# Mutating a nanobody against a bacterial PIN domain protein

The target is a bacterial PIN domain-containing protein: MNGIADTGFLVAFAARRDRFFPWAHALAERVEEPLLTCEPVLAEAAFHLRNSALVLRMLETGLVRVAFAIESHQSRLTALAKRYADQAPDLADLCLIRLSELHPKLPVITVDGDFRVYRRNGREAIPVIMPPGR

The starting binder is a 116-residue nanobody: EVQLVESGGGLVQAGGSLRLSCAASGSISNIFLEGWYRQAPGKQRVVVASIGKSRKGAYSNSVKGRFTISRDNAKNTVYLQMNSLKPEDTAVYYCWLQGDVAAEYWGQGTQVTVSS

In silico complex, binder last:
Amino acid sequence: MNGIADTGFLVAFAARRDRFFPWAHALAERVEEPLLTCEPVLAEAAFHLRNSALVLRMLETGLVRVAFAIESHQSRLTALAKRYADQAPDLADLCLIRLSELHPKLPVITVDGDFRVYRRNGREAIPVIMPPGR
Amino acid sequence: EVQLVESGGGLVQAGGSLRLSCAASGSISNIFLEGWYRQAPGKQRVVVASIGKSRKGAYSNSVKGRFTISRDNAKNTVYLQMNSLKPEDTAVYYCWLQGDVAAEYWGQGTQVTVSS
Repeated sequence: MNGIADTGFLVAFAARRDRFFPWAHALAERVEEPLLTCEPVLAEAAFHLRNSALVLRMLETGLVRVAFAIESHQSRLTALAKRYADQAPDLADLCLIRLSELHPKLPVITVDGDFRVYRRNGREAIPVIMPPGR
Repeated sequence: EVQLVESGGGLVQAGGSLRLSCAASGSISNIFLEGWYRQAPGKQRVVVASIGKSRKGAYSNSVKGRFTISRDNAKNTVYLQMNSLKPEDTAVYYCWLQGDVAAEYWGQGTQVTVSS
């Protein structure tokens, strides 16, 4: 399978004490190509892990690939920020919504159920993969 | 429709061992991931162990080295071997299975109680 990586998945994959660590590692075995992501997600992951080198290694080993340029999508990201202002989305959330629009068959891999409130292309549900029971 | 049936729970002294089983029946077209959660009284469910394509288990830090997840494909059954049990391992243990695309299934849960 292939997919789009959210911050929570990267943290779960790298942090041995994360409650979803065993799920994230088992899921990574099913991934056949680097997961698509964006630089805001990498920055968030590095902050939560307190370890930038670990995130850079995710790029080096091919767990993830940056597949997004914010400046190329600035108008659409601004519109999404206005639409979802009540949700207070961070920049990573906005980028992931736009990535889902660009790759409609790829699920967003996340540990946070709050991502389910977002829509793409107007009213379309975003496909997600989450830990069971989330 | 998939049904998961857990067995093997019970009361055991600290330092002891138990083996949990989770038998799956019904129409399972694609198994993506399988594993075990546990929920201690008053606490959130946490993933204990997961097993994927390689059949190499992944474990939470609290159980690594003590617990082993394995799968018998012929019986469509997942096992959790629990060694060197501690009172902190006391919980309801749930098996789970993620199929293709957002499909997930849960067992009824089996109680494991570890006395000191």

The site centers on a helical stretch of the target, where P22, W23, A26 and L27 form a nonpolar surface next to the charged E29 and R30. Target loops add M1, the arginines R16 and R19, and a hydrophobic run from V128 to P132. The nanobody meets this surface with its three variable loops, CDR1 to CDR3, and part of its framework. Numbering is sequential along each chain.

Every structure here, and every gain, loss or tie in binding, is a computational estimate rather than a measurement. Each mutant is made from, and compared with, the best design so far, called the parent sequence.

Mutant 1. L33→Y in CDR1 comes with G52→T in CDR2. The leucine rests on target A26 and L27, while the glycine grazes A26 and E29. Predicted binding is weaker, and the parent sequence stays. The mutant cannot be placed reliably on the target. Tyrosine may be too large for the leucine's spot on the helix, but the pair does not separate the two mutations.

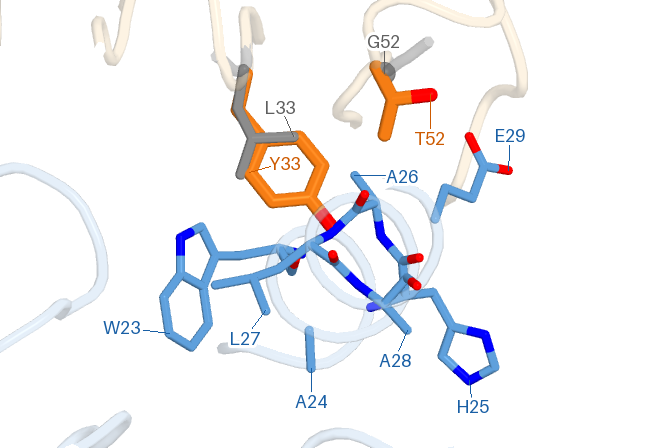
L33→Y and G52→T laid onto the parent's pose beside target W23 through E29, with old side chains gray, new ones orange and target residues blue. These views use one predicted model apiece and draw its polar contacts as dashes; the description keeps to bonds found in a majority of the models.

Mutant 2. F32→L in CDR1 is paired with E104→N in CDR3. The phenylalanine touches target M1, L27, R30 and I129, and the glutamate lies against target P132 and hydrogen-bonds to the backbone of G133. The pair is predicted to stabilize the complex greatly, and this becomes the parent sequence. L32 gives up target I129 but adds a hydrogen bond from its backbone to R30, while N104 only brushes P132. Nearby, binder L33 reaches target W23, and the backbone of binder K53 bonds to target E29. The smaller leucine may let the loops settle against the helix, though either mutation could be responsible.

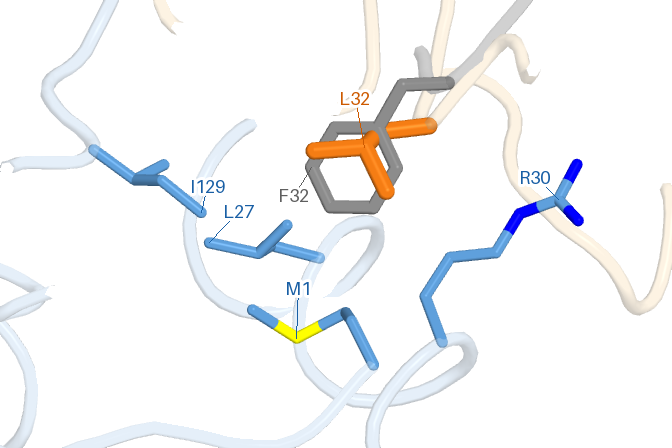
F32→L among target M1, L27, R30 and I129.

Mutant 3. G52→S adds a small polar side chain where glycine skims target A26, E29 and R30, and N104→Q lengthens the amide beside target P132. Predicted binding is much weaker, so neither is kept. No dependable bound arrangement emerges, which leaves no contacts to explain the loss.

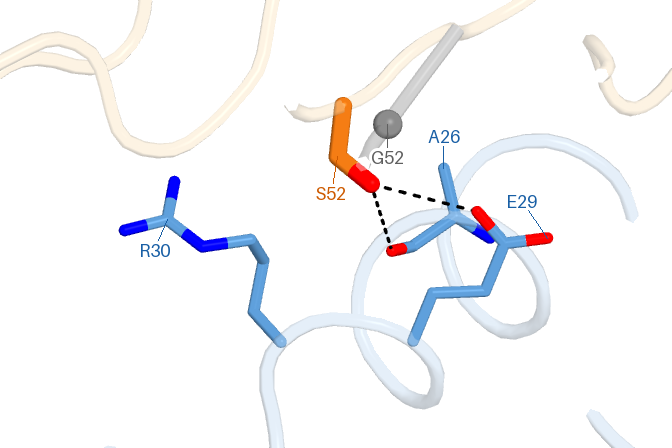
G52→S near target A26, E29 and R30.

Mutant 4. L32→P alone replaces the leucine that touches target M1, L27 and R30 and bonds to R30 through its backbone. The mutation is predicted to destabilize the complex and is dropped. Proline makes no lasting contact, and its binder neighbors suffer too: I31 loses a backbone hydrogen bond to target R30, and L33 leaves target W23. Proline's ring restricts the backbone, so it probably reshapes this part of CDR1.

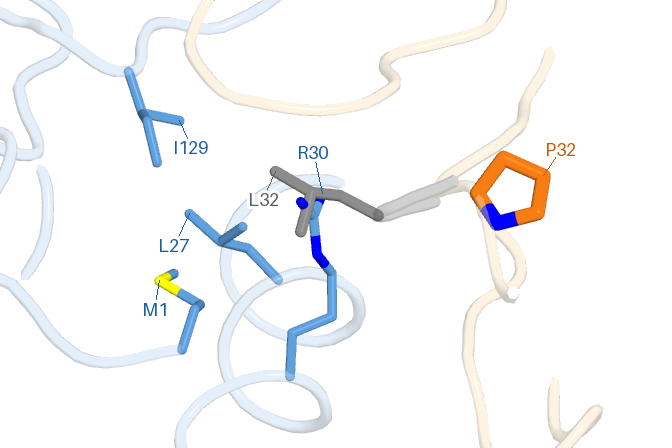
L32→P with target M1, L27, R30 and I129.

Mutant 5. S50→V changes a CDR2 serine that sits on target P22, and D100→Y changes a CDR3 aspartate with no consistent partner. Predicted binding is stronger, and both mutations enter the parent sequence. V50 spreads across target P22, W23 and A26, whereas Y100 only skims M1 and R30. Trading a hydroxyl for a hydrophobic branch plausibly suits this nonpolar face of the helix, although the tyrosine may also contribute.

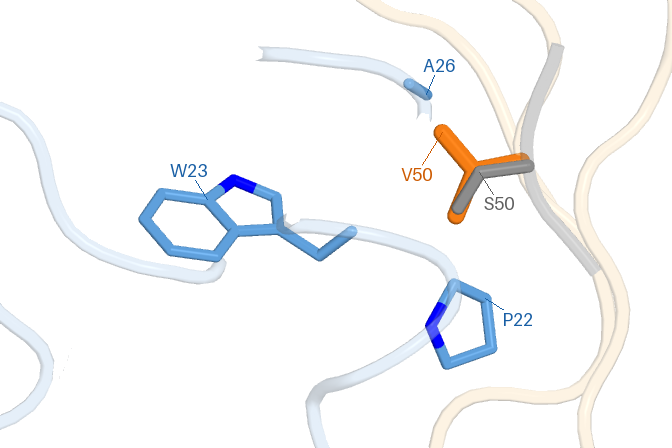
S50→V beside target P22, W23 and A26.

Mutant 6. Y59→N and Y100→T swap two rings for small polar groups. In CDR2, the backbone of Y59 hydrogen-bonds to target R16, while Y100 has only light contact with target M1 and R30. The parent sequence stands, because predicted binding is weaker. N59 loses the bond and merely grazes target F21 and P22, T100 holds no contact, and binder Q44 loses its hydrogen bond to target R19. A looser hold on the two arginines may account for the decline.

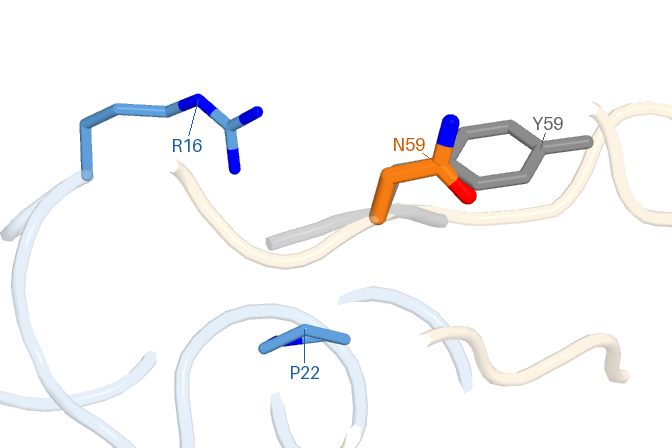
Y59→N with target R16 and P22.

Mutant 7. A58→G removes a methyl group that rests on target P22, and Y59→F removes the hydroxyl from the residue whose backbone bonds to target R16. Together they are predicted to destabilize the complex severely, and both are discarded. G58 hardly reaches P22, and F59 brushes target F21 and P22 without the R16 bond. Glycine may both leave a gap and loosen CDR2, but its share of the loss is unknown.

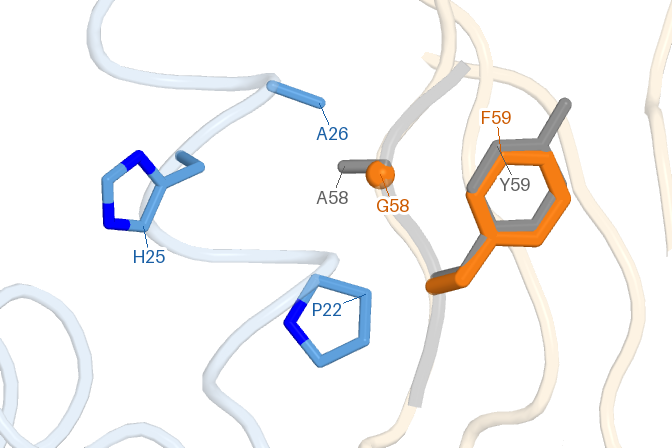
A58→G and Y59→F near target P22, H25 and A26.

Mutant 8. G52→T now appears alone, at a glycine that makes only glancing contact with target A26 and E29. Predicted binding is stronger, and threonine joins the parent sequence. It sits against both residues, and binder K53 gains contact with E29, including a backbone hydrogen bond. Filling this space appears to outweigh the loss of a hydrogen bond from binder Y37 to target P132 and of the contact between binder V50 and target W23. The result casts suspicion on L33→Y in mutant 1, though the parent sequence has changed since then.

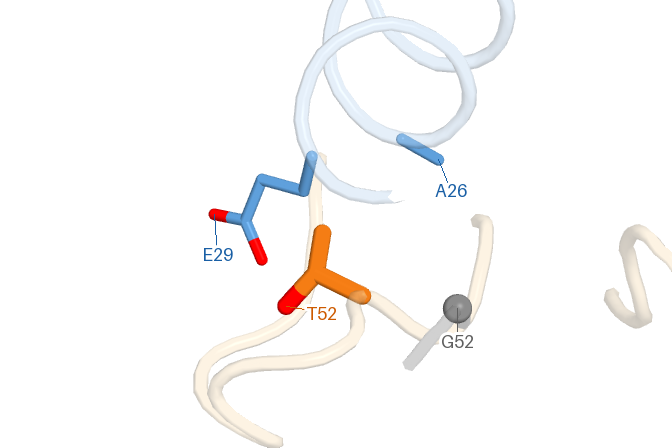
G52→T beside target A26 and E29.

Mutant 9. K53→Y and Y59→W put large aromatics into CDR2. The lysine lies against target E29 and bonds to it through the backbone, and the tyrosine's backbone bonds to target R16. Predicted binding is far weaker, and the mutant is set aside. Its position on the target is uncertain, so crowding by the new rings is only a guess.

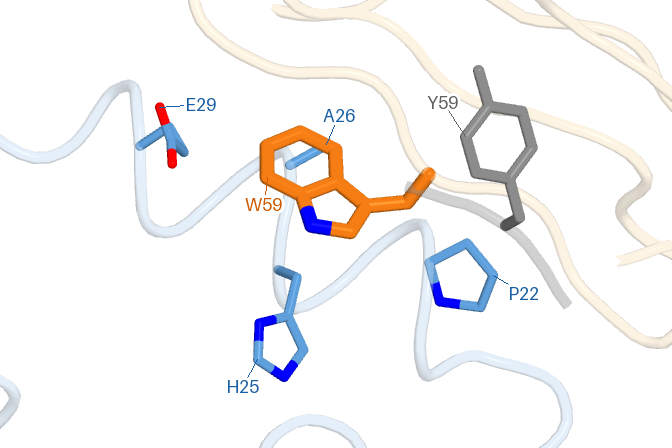
Y59→W with target P22, H25, A26 and E29.

Mutant 10. T52→F enlarges the residue seated on target A26 and E29. Q98→E puts a charge on a CDR3 side chain that hydrogen-bonds to target W23 and the backbone of M130. The combination is predicted to destabilize the complex sharply and is not kept. No trustworthy placement results, but chemistry suggests two causes. Phenylalanine may not fit where threonine does, and glutamate lacks the amide that lets glutamine donate a hydrogen bond as well as accept one.

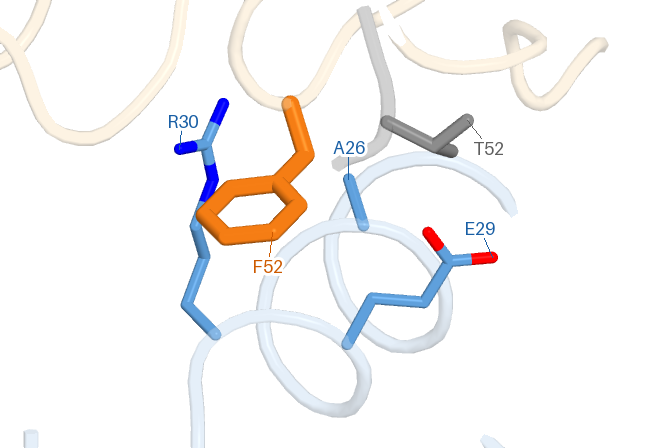
T52→F laid onto the parent's pose near target A26, E29 and R30.

Mutant 11. Q98→M replaces the same glutamine, the partner of target W23 and M130, while A102→M extends a CDR3 alanine that just reaches target V128. Predicted binding is again much weaker, leaving the parent sequence unchanged. This mutant also lacks a well-defined bound structure. Methionine is close to glutamine in size but cannot replace its hydrogen bonds. Both substitutions at 98 therefore suggest that the amide matters, although neither is tested alone.

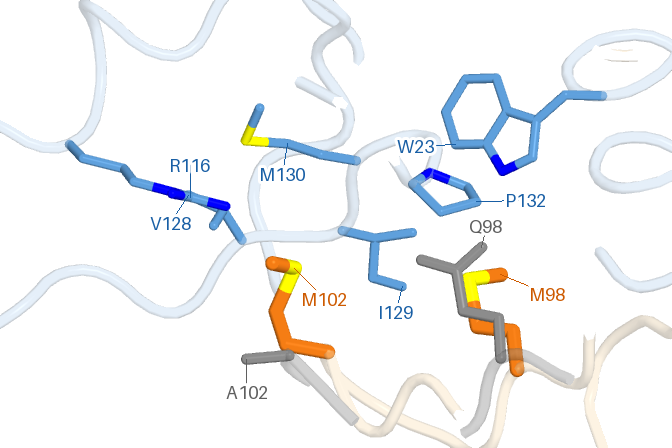
Q98→M and A102→M near target W23, V128, I129, M130 and P132.

Mutant 12. T52→N alters the residue lying on target A26 and E29, and Y100→F alters a tyrosine that now rests on target M1. A large destabilization is predicted, and neither mutation carries forward. N52 hydrogen-bonds to E29 and touches target R30 but leaves A26, and F100 only skims M1 and R30. Although some contacts return elsewhere, binder K53 and S54 both lose their backbone hydrogen bonds to E29. Asparagine may be drawing that glutamate away from a better arrangement.

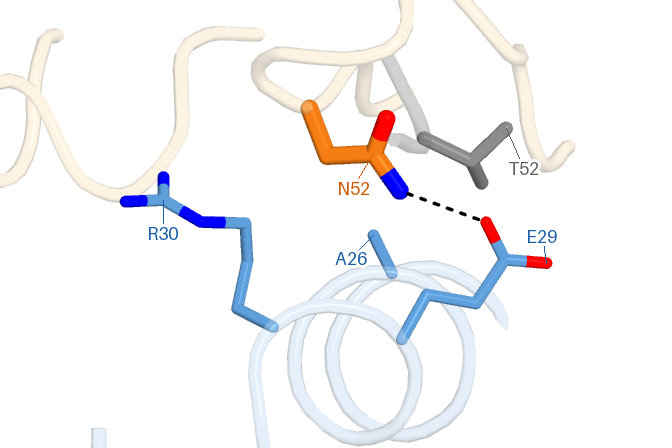
T52→N among target A26, E29 and R30.

Mutant 13. V101→T and A102→G change neighboring CDR3 residues, each in faint contact with target V128. They are predicted to stabilize the complex, and the mutant becomes the parent sequence. The contacts do not explain why. T101 and G102 still only graze the target loop, and binder L32 loses target L27, I129 and its backbone bond to R30. A more polar, flexible CDR3 tip might ease strain in the loop.

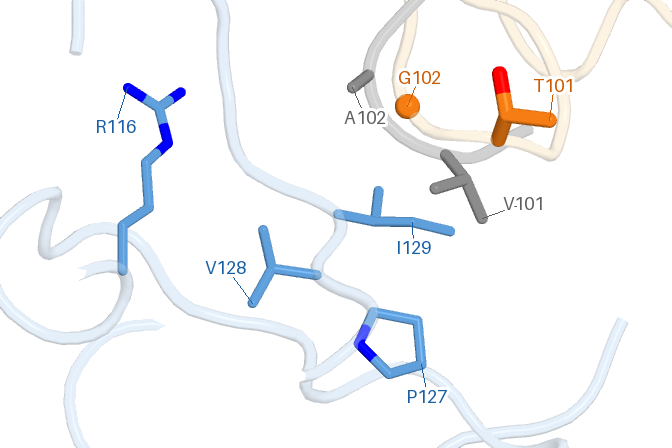
V101→T and A102→G near target R116, P127, V128 and I129.

Mutant 14. S54→T adds a methyl to a CDR2 serine that bonds to target E29 through both backbone and side chain. G102→N adds a side chain where glycine brushes target V128 and I129. Predicted binding is about the same, so the parent sequence is retained. N102 settles on both loop residues and hydrogen-bonds to the backbone of target M130, while T54 keeps only the backbone bond to E29. A gain in one place may cancel a loss in the other.

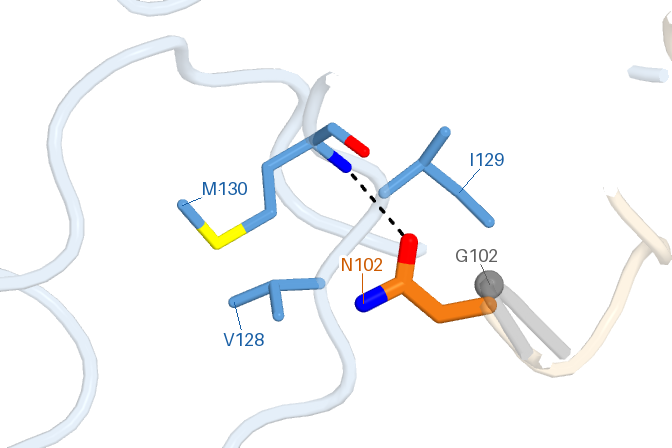
G102→N beside target V128, I129 and M130.

Mutant 15. N104→Q, by itself, adds one methylene to an asparagine that now lies against target P132. Predicted binding is far weaker, and asparagine stays. Glutamine keeps the P132 contact and even adds a hydrogen bond to the backbone of target M130, so the contacts do not account for the loss. Length may matter, since the similarly long glutamate also belongs to a less favored design. This mutation could explain much of the result for mutant 3.

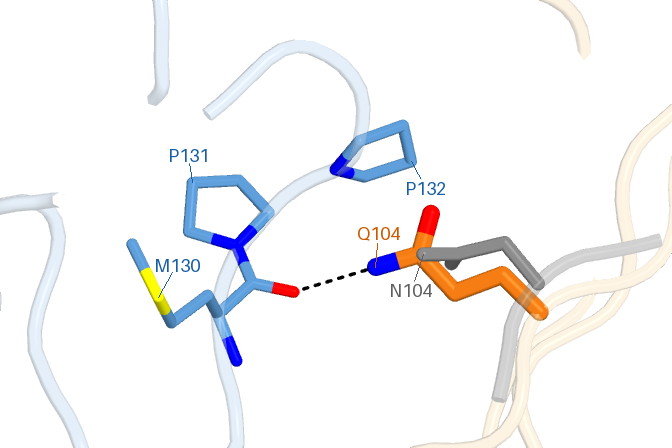
N104→Q with target M130, P131 and P132.

Mutant 16. L32→I moves the branch point of a side chain touching target M1 and R30, and T52→S takes a methyl from the one on target A26 and E29. The pair is predicted to destabilize the complex and is dropped. I32 keeps only R30. S52 behaves like the earlier asparagine, leaving A26, touching R30 and bonding to E29, while binder K53 and S54 lose their backbone bonds to E29. Threonine's methyl may help hold CDR2 in register, though isoleucine could share the blame.

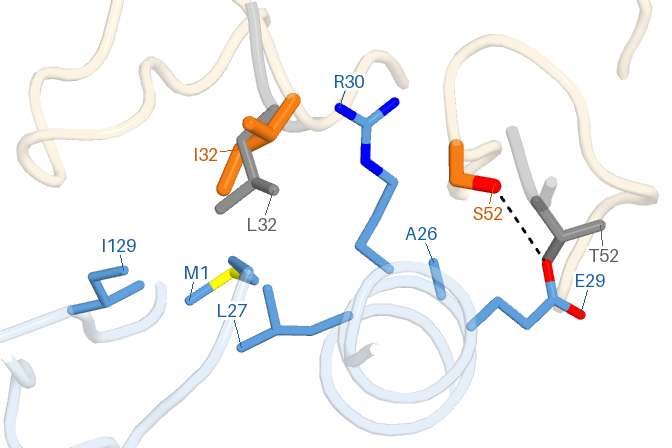
L32→I and T52→S among target M1, A26, L27, E29, R30 and I129.

The best design overall is mutant 13: EVQLVESGGGLVQAGGSLRLSCAASGSISNILLEGWYRQAPGKQRVVVAVITKSRKGAYSNSVKGRFTISRDNAKNTVYLQMNSLKPEDTAVYYCWLQGYTGANYWGQGTQVTVSS

It carries F32→L, S50→V, G52→T, D100→Y, V101→T, A102→G and E104→N. Its predicted binding is much stronger than that of the starting nanobody, and its interface is modelled with confidence.

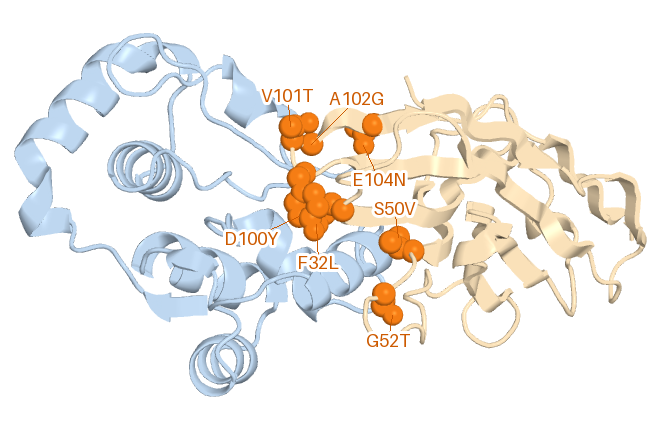
The final complex, with the target pale blue, the binder pale orange and side chains that differ from the start as orange spheres.

Against this target's helix, the predictions favor small to medium side chains with nonpolar surface: binder V47, V50 and A58 around target P22, binder L33 on target A26 and L27, and binder L32 against target M1 and R30. Threonine at binder 52 has the most direct support, as the only gain from a lone mutation. It covers target A26 and leaves E29 free to bond with the backbones of binder K53 and S54.

At the target's hydrophobic loop, the favored design keeps the amide of binder Q98 bridging target W23 and M130, and surrounds target P132 with binder Y37, W96, W106 and the short N104. It also keeps tyrosines at binder 59 and 100 and the small T101 and G102, though that evidence comes from paired mutations.

The predictions argue most clearly against proline at binder 32 and glutamine at 104. More tentatively, they disfavor larger aromatics at 33, 52, 53 and 59, glycine at 58, and serine or asparagine at 52. A new hydrogen bond is not enough to strengthen predicted binding here, especially when it comes at the expense of those already holding target E29.